# Tuning an antibody against a UPF0102 protein

The starting design is an antibody Fv set against helices, a strand and the C-terminal tail of UPF0102 protein B5F81_07885 from Muribaculaceae.

Target: MDGRRHSVGKAGEDAAAAYLESLGHEILARGWRNGHLEVDIISETGKYLHFVEVKTRFFPEVTPASAVNRAKMLNMCRAARAYLAMHPASKEVRFDVVAVSANDRGGAIIEYIEDAFLPFF

Starting design: VH: QVQLQESGPGLVAPSQSLSITCTVSGFSLTSNYVNWVRQPPGKGLEWLGMINSGGRTAYNSALKSRLSISKDNSKSQVFLKMNSLHTDDTARYYCARAGQIGMAYWGQGTTVTVSS VL: DIVLTQSPASLSASVGETVTITCRASGNIEVFVAWYQQKQGKSPQLLVYYADFLADGVPSRFSGSGSGTQYSLKINSLQPDDFGSYYCQHFYDPPWTFGGGTKLEIK

This is the structural model for those sequences.
């Protein structure tokens, strides 16, 4: 069993999807792509269509955080527009983050951050 | 259900300080930003500042020297303090939750009159 | 600071008309723009976010558009309930700012 070298991306995405389903989300797509646009999970709830990024790292690298985060937010907006052009819906769009990490005992710690693509400063 | 409610002094004398409390429910201050916005009578909206989830603040450049925003996460309260009041500070003061989509949730506002 | 110049400052229109309000930013704010409606004596209400997404419950006769430094709010087939004040607001680099507002009055 190769757990420590396993891709955190796949395992993290599986855990995130299961967690969202436990909250009542219907998963519409995983690993959605349109050209260079990518979304890890697209889900829906009663009023909302969720575009979810799964993060598997708690300690951000030191970079100009505002510039990097704005580019990500802009790309998520572009992805939402592309998705809705293909799958029209009358639901409000949400951009969420699910952060997944391993605890010291080999389990998963999940933090769901609704409305996560907030303006940076 | 997301709610915000402002509580302020109503009438304040010039040169004194203003303190307004925003009490929130239906969301956590540790994962959300709160903004303060005011509106003088008959005038437009003016952004005053905000406090992010981690407690960092940003302020309106013209008012920065007189403003202080703080919060108490455990009490679900955000505080606005403004020093050295002028009659021009007469306005309705709002708190609003800032999210990815702007300010979708606003308090009803509280009117502060600065007068002798 | 990024300044939003909103025009017109006031506008008279009749029920059934189509109106357009514009918001020009002094620097590129990429689509980080919201539009608010405020009726007399009430708190502002979010209409449009990320330049062109409608908030929950907003009728489809409202639409937003724009990119870069130029943004617009269009209201098709005005209804009596649409009269009031409209504000654009950016949420790019702080400090955040509002446009000066547009008062939409019935003719």

Heavy- and light-chain residues carry the prefixes H: and L:, target residues carry none, and numbering is sequential along each chain. All structures and outcomes here are computed, not measured.

H:Y33, H:N52 and H:R56 gather around the terminal F121, while H:R97 and H:Q100 engage D115. L:Y50 and L:F53 lie against a helix, L:Y49 hydrogen-bonds to the V93 backbone, and salt bridges join L:D52 to R81 and L:D93 to R70.

## Mutant 1

Problem: What does H:A58V/L:Y50T/L:D52V do?

Solution: Predicted affinity is lower. No reliable pose emerges, but threonine probably cannot match the reach of L:Y50 across M73, C77 and F95, and valine has no charge to offer R81.

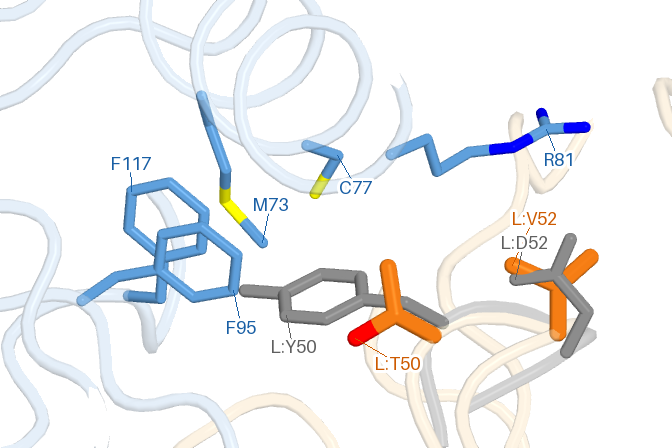
L:Y50T/L:D52V near C77, R81 and F95, with old side chains gray, new ones orange and target residues blue. In every panel, a dashed line is a polar contact in that particular model; the discussion ignores those that don't recur across predictions.

## Mutant 2

Problem: How does H:G99M/H:Y105R/L:Y49D fare?

Solution: The modelled interface deteriorates sharply, leaving the pose uncertain. Methionine may crowd D115 and L118, which the glycine only brushes, and aspartate would put negative charge beside E92.

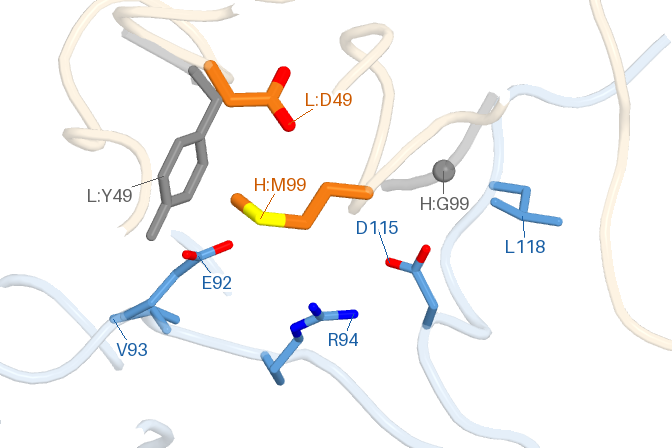
H:G99M/L:Y49D overlaid on the earlier pose, near E92, V93, D115 and L118.

## Mutant 3

Problem: What follows from H:Y33N/H:A58H/L:F32Y?

Solution: This is expected to reduce affinity greatly. Losing the H:Y33 ring that covers L118 and F121 is a plausible cause, though no dependable structure confirms it.

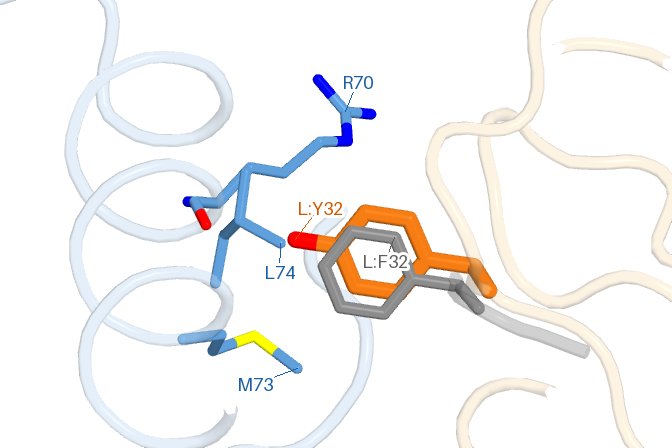
L:F32Y overlaid on the earlier pose, beside R70, M73 and L74.

## Mutant 4

Problem: What about H:G99S/L:F53Y/L:Y92F?

Solution: The modelled interface deteriorates. The new geometry is unresolved, but a hydroxyl at L:53 may suit the nonpolar A80, L84 and V93 poorly, and H:99 may lack room for a side chain.

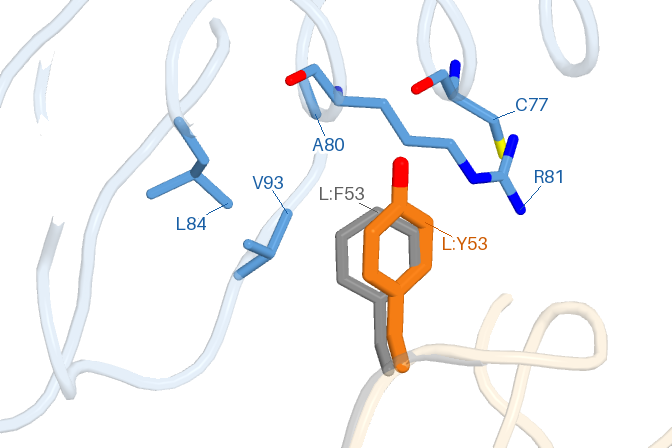
L:F53Y overlaid on the earlier pose, among A80, R81, L84 and V93.

## Mutant 5

Problem: Where does H:N52G/L:Y50N lead?

Solution: To lower predicted affinity, with no settled pose. Glycine removes a side chain that meets F121, and asparagine replaces the ring against C77 and F95, so both may cost packing.

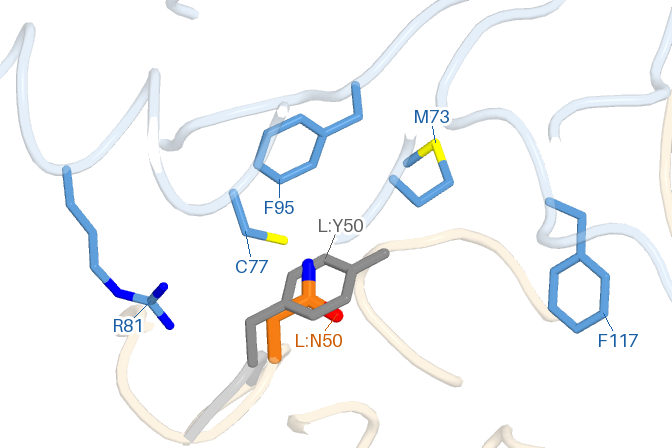
L:Y50N beside M73, C77, R81 and F95.

## Mutant 6

Problem: What does H:N32Y/L:F91Y do?

Solution: It is expected to enhance affinity, and becomes the best design so far. Where asparagine has no steady partner, H:Y32 rests against I113 and E114 and hydrogen-bonds to the E114 backbone. The pose shifts, bringing H:S31 to E111 and I113. Meanwhile L:Y91 lets go of P119, and the H:Q100 side chain loses its bonds to F95 and D115. The longer reach of H:Y32 may outweigh those losses, but neither mutation is tested alone.

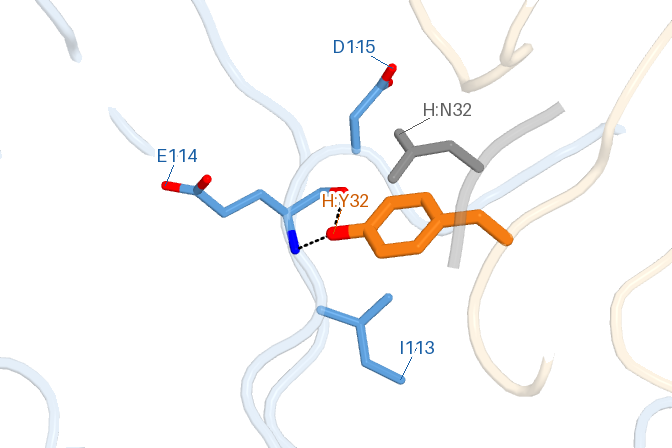
H:N32Y beside I113, E114 and D115.

## Mutant 7

Problem: With both carried forward, how does H:S31T/L:Y50F fare?

Solution: Predicted affinity is about the same, so the pair is not kept. H:T31 still touches I113 but loses the bond to E111. L:F50 retains C77, F95 and its backbone hydrogen bond to R81, and adds M73, suggesting that the ring matters more than the hydroxyl.

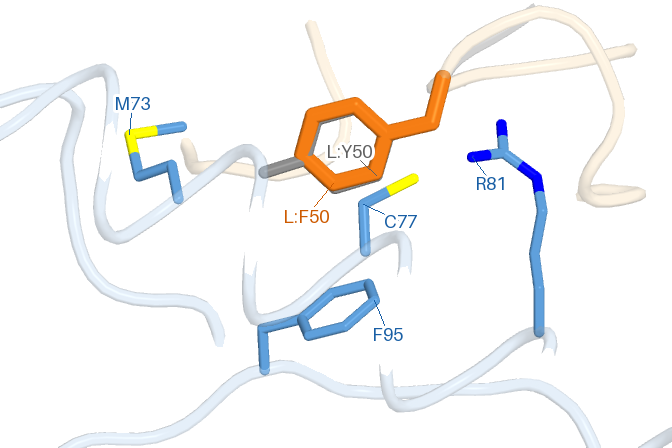
L:Y50F beside M73, C77, R81 and F95.

## Mutant 8

Problem: What follows from H:S31D/L:Y50R/L:D93I?

Solution: Predicted affinity is far lower. With no trustworthy pose, charge offers a tentative explanation: aspartate would face E111, arginine would sit near R81, and isoleucine cannot form the salt bridge to R70.

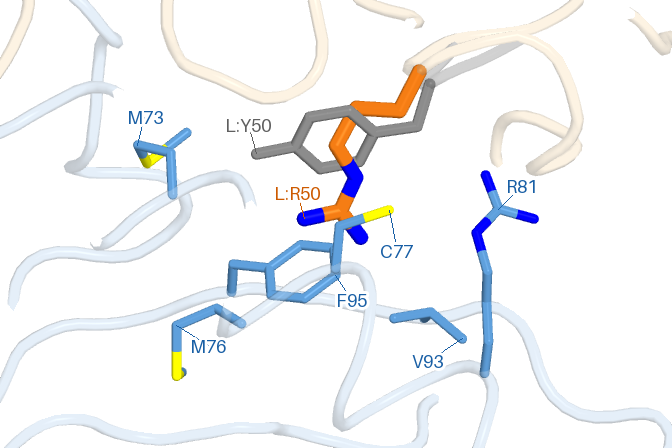
L:Y50R overlaid on the earlier pose, near M73, C77, R81 and F95.

## Mutant 9

Problem: What about H:Y32L/L:D52Y?

Solution: The pair is expected to reduce affinity. H:L32 gives up I113 and E114 and merely grazes D115. L:Y52 leans on R81 without the salt bridge, and the L:Y50 backbone also loses its bond to that arginine. Packing appears to be a poor substitute for these polar links.

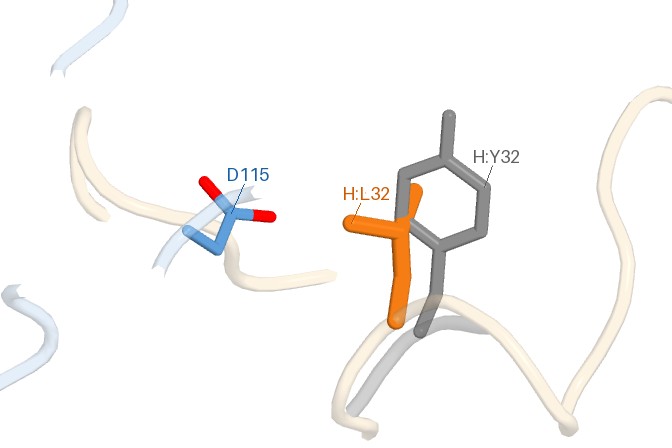
H:Y32L near D115, with the old binder overlaid on the new pose.

## Mutant 10

Problem: How does the interface respond to H:I101T/H:Y105F/L:Y49I?

Solution: In the model it deteriorates severely, and the antibody's placement is unclear. Isoleucine cannot reproduce the L:Y49 hydrogen bond to the V93 backbone, and the smaller threonine may weaken the packing of H:101 against D115.

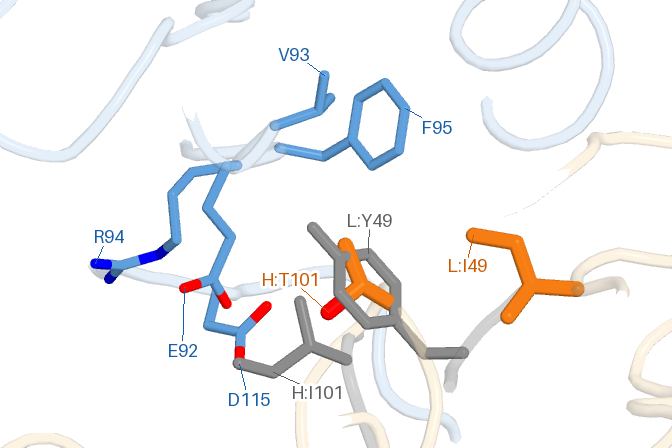
H:I101T/L:Y49I near E92, V93 and D115.

## Mutant 11

Problem: Where does H:S31R/L:Y49V/L:A55P lead?

Solution: To much lower predicted affinity. Lacking a firm pose, we can only infer why: valine forfeits the bond to V93, arginine may be too bulky beside I113, and proline may distort its loop.

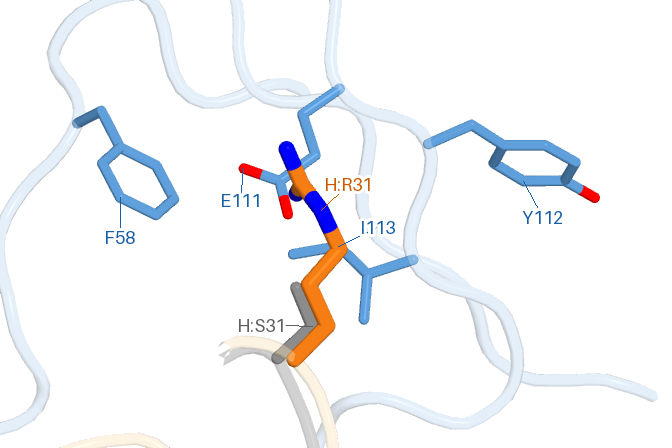
H:S31R overlaid on the earlier pose, near E111, Y112 and I113.

## Mutant 12

Problem: What does H:Y32I/L:E30K/L:Y92T do?

Solution: It is expected to reduce affinity substantially, and yields no convincing pose. Short, branched side chains replace tyrosines that meet I113 and E114 on one side and R70 on the other. Lysine may also be unwelcome beside an arginine-rich helix.

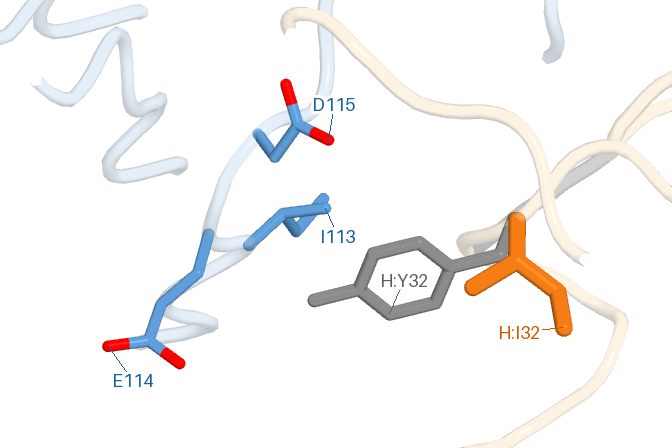
H:Y32I overlaid on the earlier pose, beside I113, E114 and D115.

## Mutant 13

Problem: How does H:Y32R/H:G102Q/L:F32M fare?

Solution: The modelled interface deteriorates greatly. The new contacts cannot be assigned, but the rings that meet I113 and the helix at R70, M73 and L74 are gone, and glutamine may crowd D115.

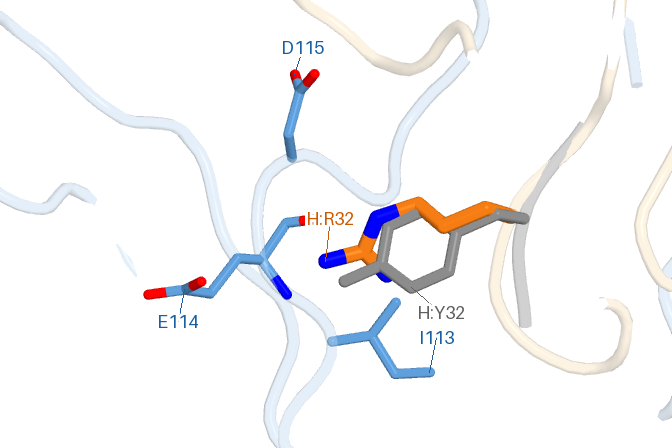
H:Y32R overlaid on the earlier pose, beside I113, E114 and D115.

## Mutant 14

Problem: What follows from H:Y33M/L:Y50Q/L:D52Y?

Solution: Predicted affinity falls steeply, with the pose left in doubt. As in mutant 1, the ring against C77 and F95 disappears together with the acid facing R81, which probably contributes.

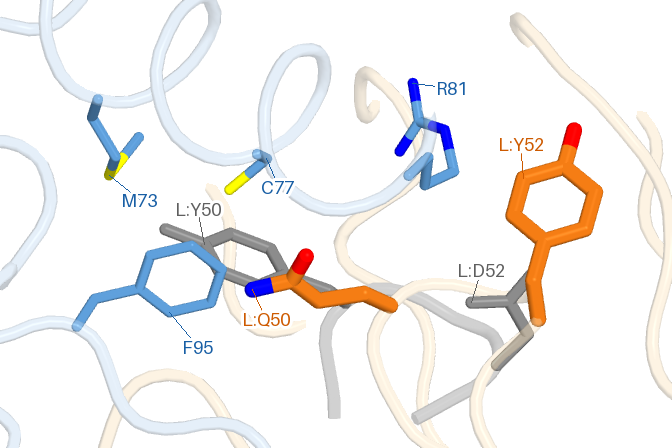
L:Y50Q/L:D52Y near M73, C77, R81 and F95.

## Mutant 15

Problem: What about L:V31I/L:F53L/L:D93E?

Solution: Predicted affinity is far higher, making this the best design so far. Where valine only skims the helix, the larger L:I31 settles against C77, R78 and R81. L:L53 keeps R81 and trades V93 for L84 and A85. The longer L:E93 preserves the R70 salt bridge while also lying against R70 and F120.

The pose shifts again: H:S31 leaves E111 and I113 to bond through its backbone to R94, and H:Y32 moves from I113 to Y48 and E92. A closer fit along the helix is a reasonable inference, though no single mutation can claim the gain.

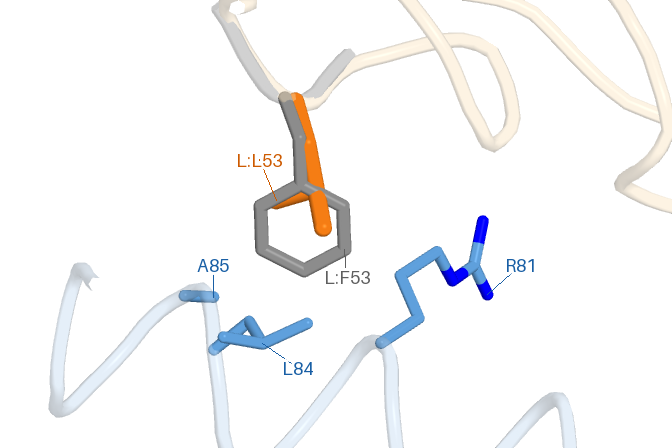
L:F53L beside R81, L84 and A85, with the old binder overlaid on the new pose.

## What the predictions favor

The best design overall carries H:N32Y/L:V31I/L:F53L/L:F91Y/L:D93E, with a confidently modelled interface and far higher predicted affinity than the start.

Final design: VH: QVQLQESGPGLVAPSQSLSITCTVSGFSLTSYYVNWVRQPPGKGLEWLGMINSGGRTAYNSALKSRLSISKDNSKSQVFLKMNSLHTDDTARYYCARAGQIGMAYWGQGTTVTVSS VL: DIVLTQSPASLSASVGETVTITCRASGNIEIFVAWYQQKQGKSPQLLVYYADLLADGVPSRFSGSGSGTQYSLKINSLQPDDFGSYYCQHYYEPPWTFGGGTKLEIK

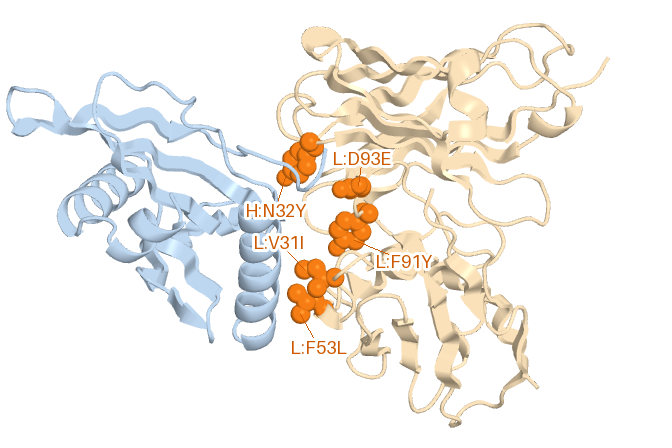
The final complex, with the target pale blue, the binder pale orange and mutated side chains as orange spheres.

Along the helix, the predictions favor acids facing arginines: L:E93 at R70, L:E30 at R78 and L:D52 at R81. Between and beyond them they favor aliphatic packing from L:I31 and L:L53, with rings at L:32 and L:50. Tyrosine and phenylalanine appear comparable at L:50 in the earlier pose.

On the heavy chain they favor tyrosine at H:32, a cradle for F121 that includes H:Y33 and H:N52, and a loop that offers H:R97 to E92, H:I101 to V93 and H:Q100 to the F117 backbone.

They disfavor mutants that remove these rings, neutralize L:52 or L:93, or bring like charges together. Replacing L:Y49 also accompanies large predicted losses, although it is not among the final contacts. Because every mutant combines mutations, each single-position preference remains an inference.